# Changing a nanobody against holo-[acyl-carrier-protein] synthase

The target is holo-[acyl-carrier-protein] synthase from Sorangium.

Target sequence: MILGIGIDVCGIGRMEEALARWGERFWERVLSEPERRSLAHRVDRATALAGRFAAKEAVVKAMAGAPGVSWHHLEVRGAPRMPPTMALHGPARALAERMGVQRVHLSITHDAGVAAAVAILEGDGESRSPTEEDEDGESRSSSEEDEDGESRSSLDEGKERS

Starting nanobody, numbered sequentially along the chain: EVQLVESGGGLVQAGGSLGLSCSASGLPVDFAINGWYRQAPGKQREFVARIDFFGSTNYADTVKGRFTISRDNAKNTVYLQMNSLKPEDTAVYYCSSESPASGEYWGQGTLVTVSS

Here is the predicted structure of the unmutated complex.
């Protein structure tokens, strides 16, 4: 069953401003080390950051605000030709466990100066026994590819350019 | 939705201490710059304290050395410890949260009254 849905939009210009204001410290604050490695080749860093920022915010909304969660507890993972996924660590994994979440679905896109992300939490609708969670702390990620999984949206849906 | 709820306000004698709390929901406090502002009767709202993404703090000159801002990520709460209180510290205290993506959020305020 669906246990939560979150959607978020993040202005690419806002991420440019944040990077200008706080520099590399902000990049490292928001993105885990594996995420930074997977994005190291990107020249469009503000766009890439906006997508990850929106994805993490969407998951936070889907978890009803995710109290106690930090940025690195939410890790976007990509795979070639696969939708991105979210690996949950620490307090985020614990919260997902209490909610009964078994899978996190993501979709990330950008167009028209914004990045957007949708998160869907799927599971049983009740917390599992505390003894059911794995010792490694990993969520049920469906991907381990290095692709960032970000896609450009199909063009403007709001215009009658057809 | 993001909500901020202040608590801990009340009446205290000059020279005393008081701790304020700001309970956040809808957004982890670790995702934002958190601050405290105050508004005295008949005056404009003024800055009191701020803690940034990296834990660096900043204070208004009028409270430096007496007030301490902190946050507890596990409790999703921001604190303002106020020591050596003066009658001039009497105000409604507001907590704030600024997210680069979501903008700025404010609590409803809590009244602190410092009697002579």
């Amino acid at each position: 069953m669906i246990l939560g849905i979150g959607i978020d939009v993040c202005g690419i210009g806002r991420m440019e401003e944040a990077l200008a204001r706080w520099g590399e410290r902000f990049w490292e604050r928001v993105l885990s080390e594996p995420e930074r490695r997977s994005l190291a080749h990107r020249v469009d860093r503000a766009t890439a950051l906006a997508g990850r920022f929106a994805a993490k915010e969407a998951v936070v909304k889907a978890m009803a605000g995710a109290p106690g969660v930090s940025w690195h507890h939410l890790e976007v993972r990509g795979a070639p030709r696969m939708p991105p996924t979210m690996a949950l660590h620490g307090p985020a994994r614990a919260l997902a466990e209490r909610m009964g979440v078994q899978r996190v679905h993501l979709s990330i896109t950008h167009d028209a100066g914004v990045a957007a992300a949708v998160a869907i939490l799927e599971g049983d609708g009740e917390s599992r026994s505390p003894t059911e969670e794995d010792e490694d702390g990993e969520s049920r990620s469906s991907s381990e590819e290095d692709e960032d999984g970000e896609s450009r949206s199909s063009l403007d849906e709001g215009k009658e350019r057809s | 939705e993001v909500q901020l709820v202040e608590s801990g306000g009340g009446l205290v004698q000059a020279g005393g201490s008081l701790g304020l709390s700001c309970s956040a929901s809808g957004l982890p406090v670790d995702f934002a710059i958190n601050g405290w502002y105050r508004q005295a009767p008949g005056k404009q709202r003024e800055f009191v304290a701020r803690i940034d993404f990296f834990g660096s703090t900043n204070y208004a000159d009028t409270v430096k050395g007496r007030f301490t801002i902190s946050r507890d990520n596990a409790k999703n709460t921001v604190y303002l410890q106020m020591n050596s209180l003066k009658p001039e510290d009497t105000a409604v205290y507001y907590c704030s949260s600024e997210s680069p993506a979501s903008g700025e959020y404010w609590g409803q305020g809590t009244l602190v009254t410092v009697s002579s």

Every structure and binding outcome here comes from a prediction, not a measurement.

## Candidate 1: F31L+F53L+F54W+E98Q

The starting nanobody is our first reference. In CDR1, its F31 rests against target V60, S70, W71 and L74. In CDR2, F53 and F54 together cover target W22, R25, F26 and R29. E98 in CDR3 has no steady partner.

The candidate is far less likely to bind, by the model. It has no reliable pose, so lost aromatic packing is only a possible cause, and no single change can be blamed.

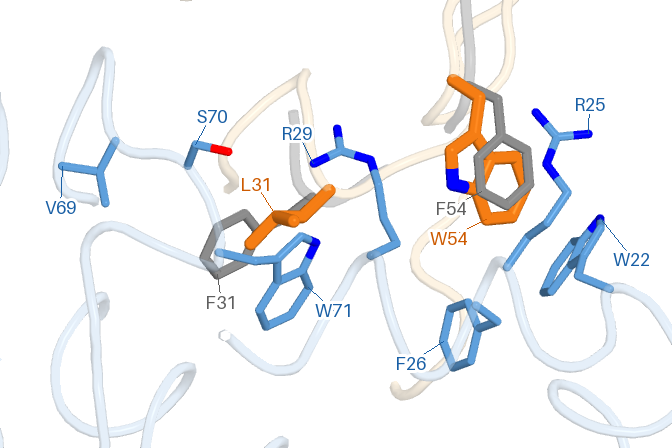
F54W and F31L laid onto the reference pose near target W22 and W71, with old side chains gray, new ones orange and target residues blue. Dashes in these pictures mark polar contacts in a single prediction; the discussion ignores those that don't recur across predictions.

## Candidate 2: F31Y

This change adds a hydroxyl to the ring facing target V60, W71 and L74. The modelled interaction gets much weaker, and the nanobody cannot be placed with confidence. This largely hydrophobic site may have trouble accepting a hydroxyl at the ring's tip.

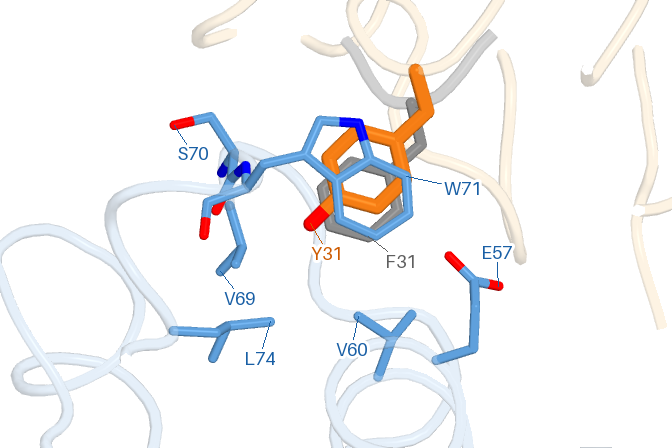
F31Y among target E57, V60, W71 and L74.

## Candidate 3: F54Y

The same substitution goes to binder F54, which lies against target W22, R25 and R29. It is predicted to destabilize the complex greatly. No dependable pose shows why, though burying an unpaired hydroxyl would be costly.

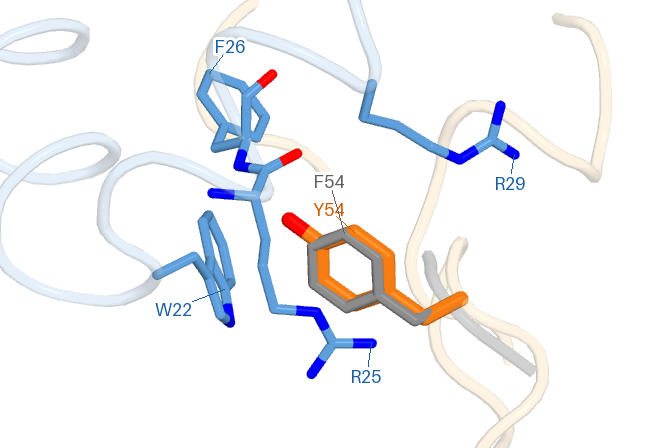
F54Y laid onto the reference pose beside target W22, R25, F26 and R29.

## Candidate 4: D30G+A101L

Binder D30 forms a salt bridge with target R29 and hydrogen-bonds to S70, while A101 in CDR3 nestles against target C10 and F53.

By the model, binding becomes far less likely, and the pose is uncertain. Leucine may be too bulky for alanine's place, but the two changes are not tested separately.

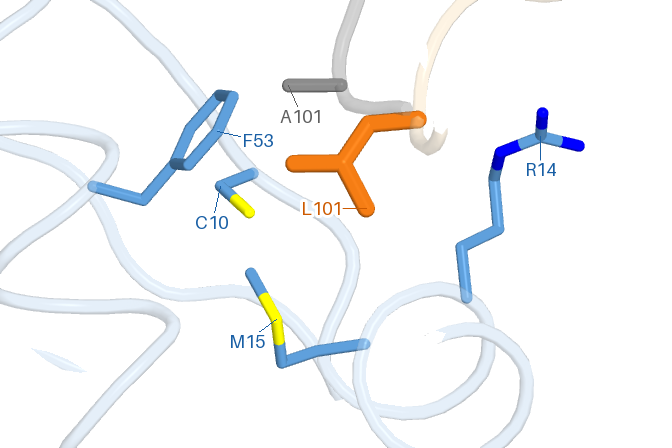
A101L near target C10, R14, M15 and F53.

## Candidate 5: D30E+F54H

The binder acid paired with target R29 grows longer, and the ring against target W22 and R25 becomes smaller and more polar.

The modelled interaction weakens sharply, leaving no trustworthy pose. Alongside F54Y, this suggests that position 54 prefers a nonpolar ring, although D30E may contribute.

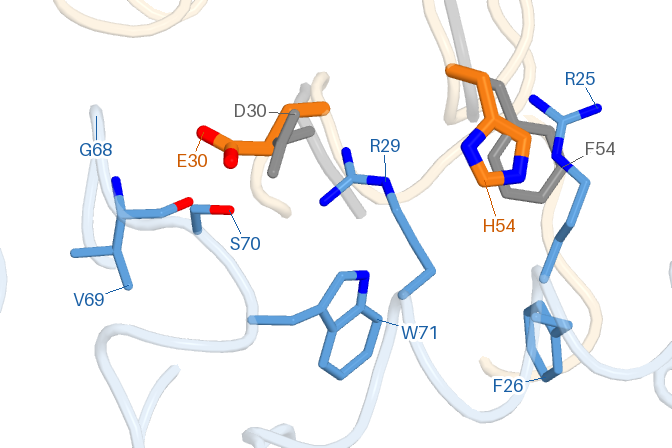
F54H and D30E laid onto the reference pose near target R25, R29 and S70.

## Candidate 6: G103M

G103 in CDR3 only grazes target R14. With methionine there, the nanobody is about as likely to bind, by the model. The new side chain finds no lasting partner, which probably explains the tie, and is not kept.

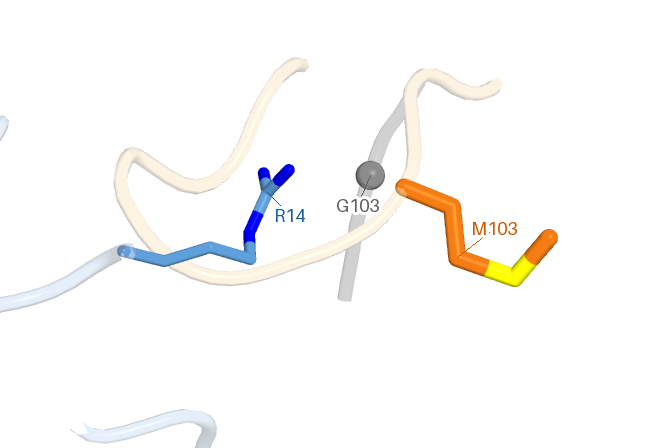
G103M beside target R14.

## Candidate 7: L27F+P28D

In CDR1, L27 brushes target E57, V60 and G65, and P28 sits on target V60 and V69.

The pair is predicted to destabilize the complex severely. No convincing pose emerges, but a charge beside two valines would plausibly shed water without gaining a partner. The larger ring at 27 could also matter.

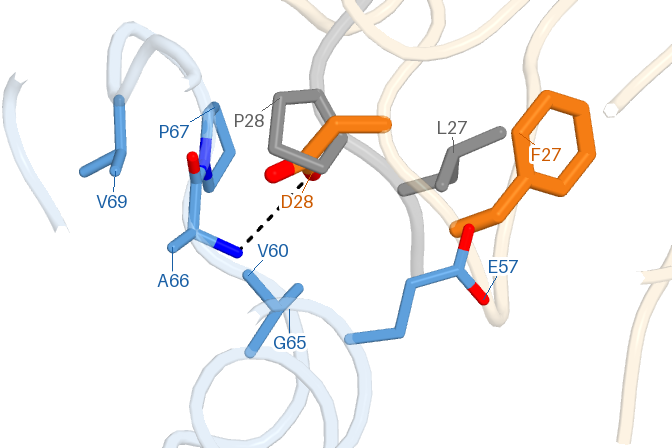
P28D and L27F near target E57, V60 and V69.

## Candidate 8: S102H

S102 in CDR3 makes only glancing contact with target R14 and E57. With histidine, the modelled interaction gets stronger, and this candidate becomes the reference.

H102 hydrogen-bonds to target D8, although binder D30 loses its backbone bond to target R29. Histidine's length probably helps by reaching an acid that serine cannot.

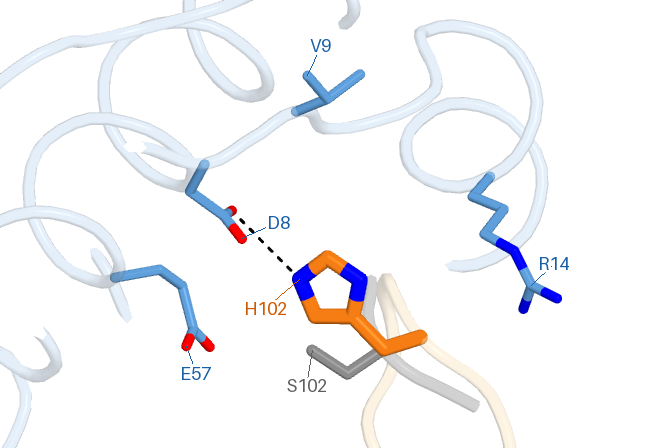
S102H with target D8, V9, R14 and E57.

## Candidate 9: F31H+P100Q

Binder F31 contacts target V60, S70 and W71, and binder P100 leans on target F26 and F53. Replacing both leaves predicted stability about level, so neither change is kept.

H31 hydrogen-bonds to target E57 and the backbone of V69 and W71, while Q100 bonds to target R14. However, position 31 loses its packing against target V60, and some neighboring contacts disappear. The gains may merely offset the losses.

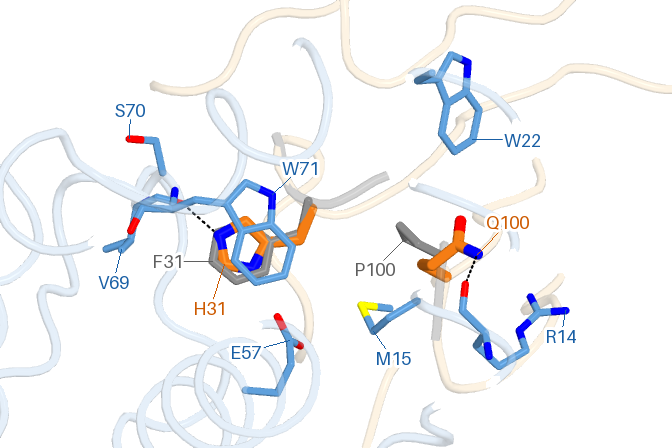
F31H and P100Q with target R14, M15, E57, V69 and W71.

## Candidate 10: S56D+E104T

Neither S56 in CDR2 nor E104 in CDR3 touches the target consistently. The candidate is more likely to bind, by the model, and both changes join S102H in the reference.

D56 forms a salt bridge with target R25, whereas T104 remains unengaged. The new charge pair is the likelier cause, though it is not isolated.

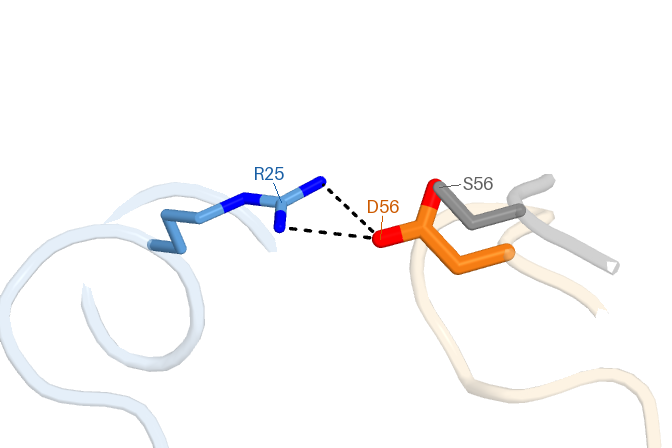
S56D beside target R25.

## Candidate 11: F31H+I33F+F54M+A101Q

Binder F31 occupies the site around target V60 and W71. Binder I33 and F54 both meet target W22, and A101 contacts target C10, R14 and F53.

A large destabilization of the complex is predicted. H31 trades packing for hydrogen bonds, F33 stays on target W22, and M54 loses target W22 and F26. Q101 bonds to target D8, while binder H102 loses its bonds to D8 and E57. Reduced aromatic packing and competition for D8 are both plausible causes.

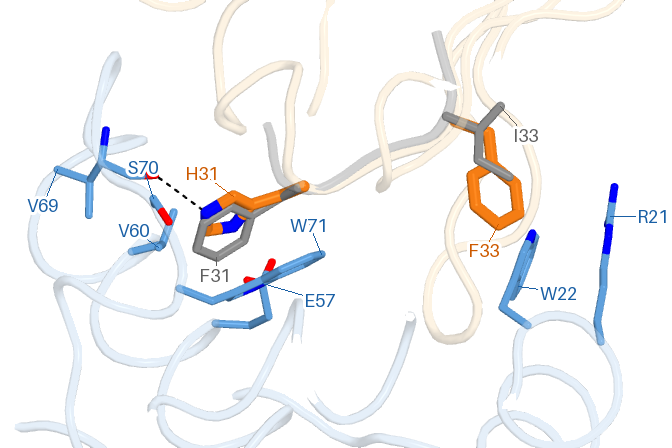
F31H and I33F near target W22, E57, V69 and W71.

## Candidate 12: I33V+S99N

Binder I33 touches target W22, and S99 in CDR3 scarcely reaches target E57. The modelled interaction is essentially unchanged, and the reference stays.

V33 still meets W22, and N99 gains a hydrogen bond to E57. These contacts alone do not explain why no benefit appears.

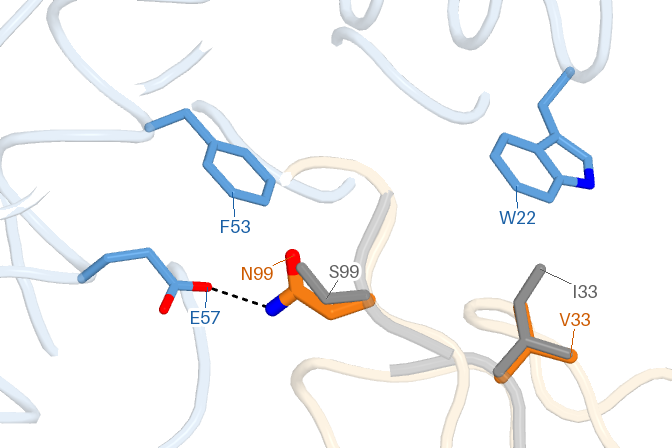
I33V and S99N with target W22, F53 and E57.

## Candidate 13: P28L

In the reference, P28 rests on target V60, A66 and V69. Leucine is predicted to leave stability much the same and is not adopted. It covers the same residues, suggesting that either nonpolar side chain suits this patch.

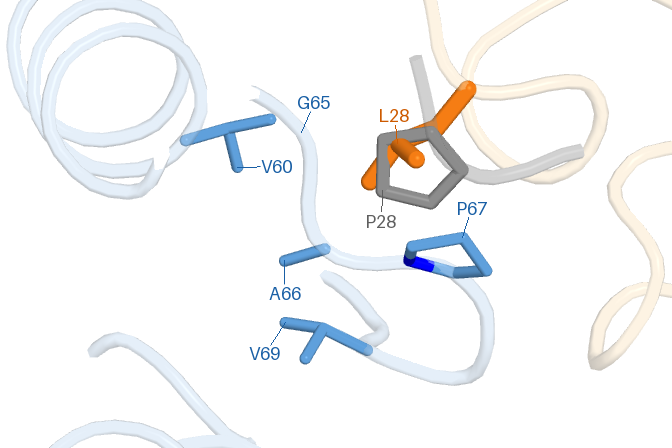
P28L near target V60, A66 and V69.

## Candidate 14: P28S+D30A+F53Y+D56E

Binder P28 covers that nonpolar patch, D30 and D56 pair with target R29 and R25 respectively, and binder F53 lies against target W22 and F26.

This combination is less likely to bind, by the model. Y53 retains its partners and adds target W71, and E56 keeps the salt bridge. S28 and A30 hardly reach the target, however, and binder H102 loses its bond to target E57. Looser CDR1 contact may account for part of the decline.

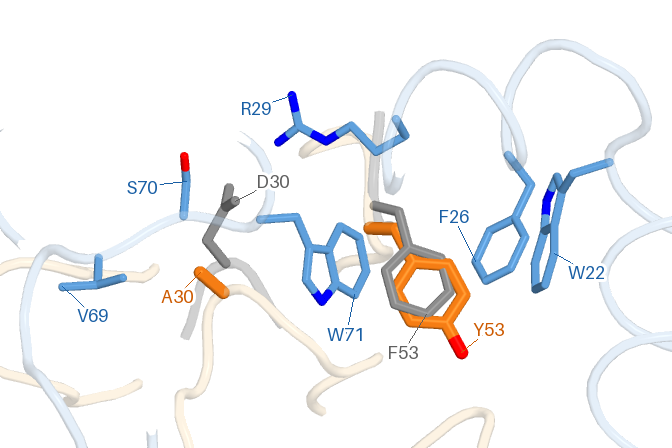
F53Y and D30A near target W22, F26, R29 and W71.

## Candidate 15: F31W

A larger ring system replaces binder F31 against target V60, S70, W71 and L74. The modelled interaction holds about steady, so the reference is retained.

W31 keeps those partners, adds target K56 and E57, and hydrogen-bonds to the backbone of V69. Binder P28 and D30 lose packing against target A66 and S70 respectively, perhaps cancelling the gain.

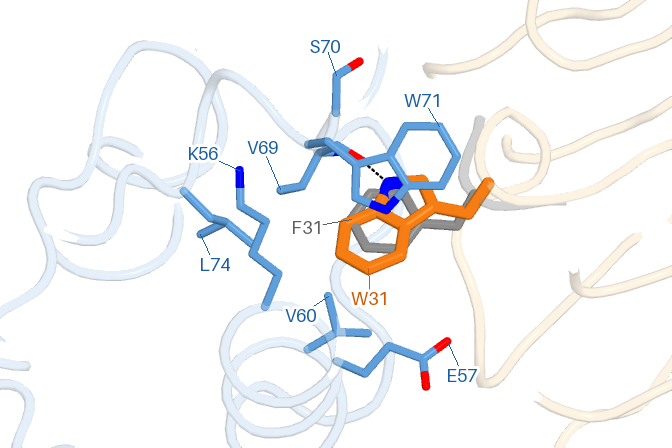
F31W among target K56, E57, V60, V69 and W71.

## Candidate 16: P28L+D30G+F31W+S99N

Binder P28, D30 and F31 together contact target R29, V60, A66, V69, S70, W71 and L74, while S99 skims target E57. These changes are predicted to stabilize the complex, and all four enter the reference.

L28 sits on target V60 and A66, W31 makes its broader contacts and backbone bond, and N99 bonds to target E57. G30 gives up the salt bridge to target R29.

P28L, F31W and S99N each appeared in a tie, and D30G in a large loss alongside A101L. Glycine's flexibility might let CDR1 accommodate its larger side chains, but the credit belongs to the combination.

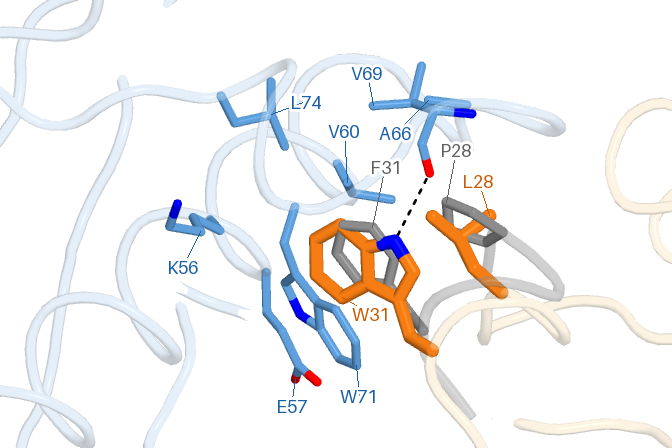
F31W and P28L with target E57, V60, A66, V69 and W71.

## Candidate 17: I33F+N99H+H102I+G103E

Binder I33 contacts target W22, and N99 bonds to target E57. Binder H102 bonds to target D8, E57 and the V9 backbone, while G103 brushes target R14.

The modelled interaction gets far weaker, and the reference stands. F33 and H99 preserve their predecessors' contacts, but I102 and E103 only graze target R14, and binder A101 loses target C10. Isoleucine's side chain cannot hydrogen-bond, so the loss of H102 is the leading suspect.

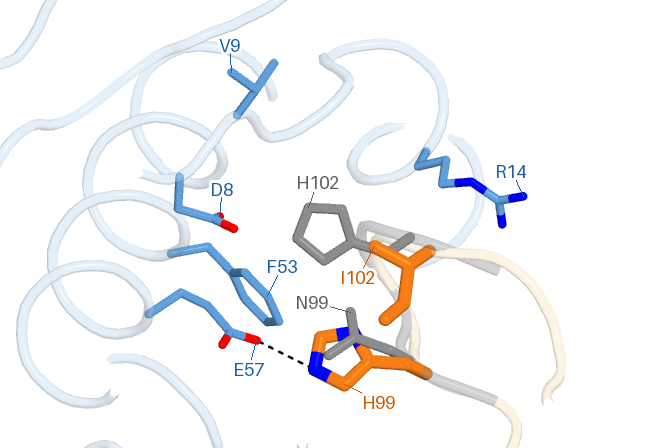
N99H and H102I near target D8, V9, R14, F53 and E57.

## The final design: P28L+D30G+F31W+S56D+S99N+S102H+E104T

Candidate 16 is the best overall. By the model, it is far more likely to bind than the starting nanobody, and its interface is predicted with confidence.

Final sequence: EVQLVESGGGLVQAGGSLGLSCSASGLLVGWAINGWYRQAPGKQREFVARIDFFGDTNYADTVKGRFTISRDNAKNTVYLQMNSLKPEDTAVYYCSSENPAHGTYWGQGTLVTVSS

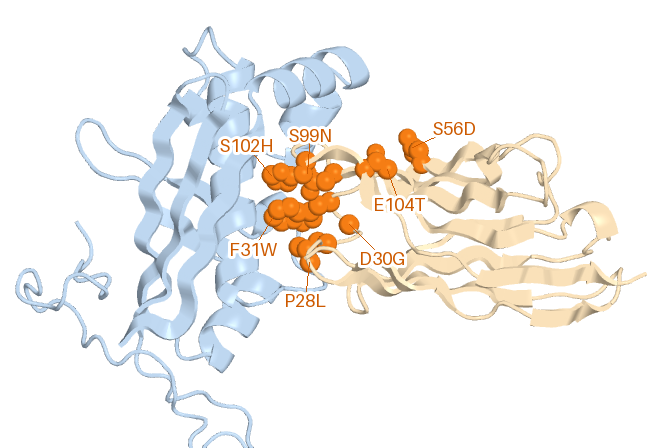
The whole final complex, with the target pale blue, the binder pale orange and side chains that differ from the start as orange spheres.

## What this target wants from a binder

The predictions favor an aromatic core. Binder position 31 takes phenylalanine or tryptophan against target V60, W71 and L74, with a nonpolar residue at 28 alongside. Phenylalanines at binder 53 and 54 cover target W22 and F26, supported by isoleucine or valine at 33.

Around that core, they favor polar groups that reach the target's charges: histidine at 102 for D8 and E57, asparagine at 99 for E57, and acids at 56 and 98 for R25 and R21. Compact binder P100 and A101 fit against target F53. The salt bridge from position 30 is dispensable in the final combination.

The predictions argue most directly against tyrosine at 31 or 54. Less certainly, because these changes came in groups, they disfavor other replacements for F54, polar residues at 28, bulk at 33 or 101, and isoleucine at 102. Extra hydrogen bonds seem to help little when they displace existing contacts, while changes that look neutral may still help in combination.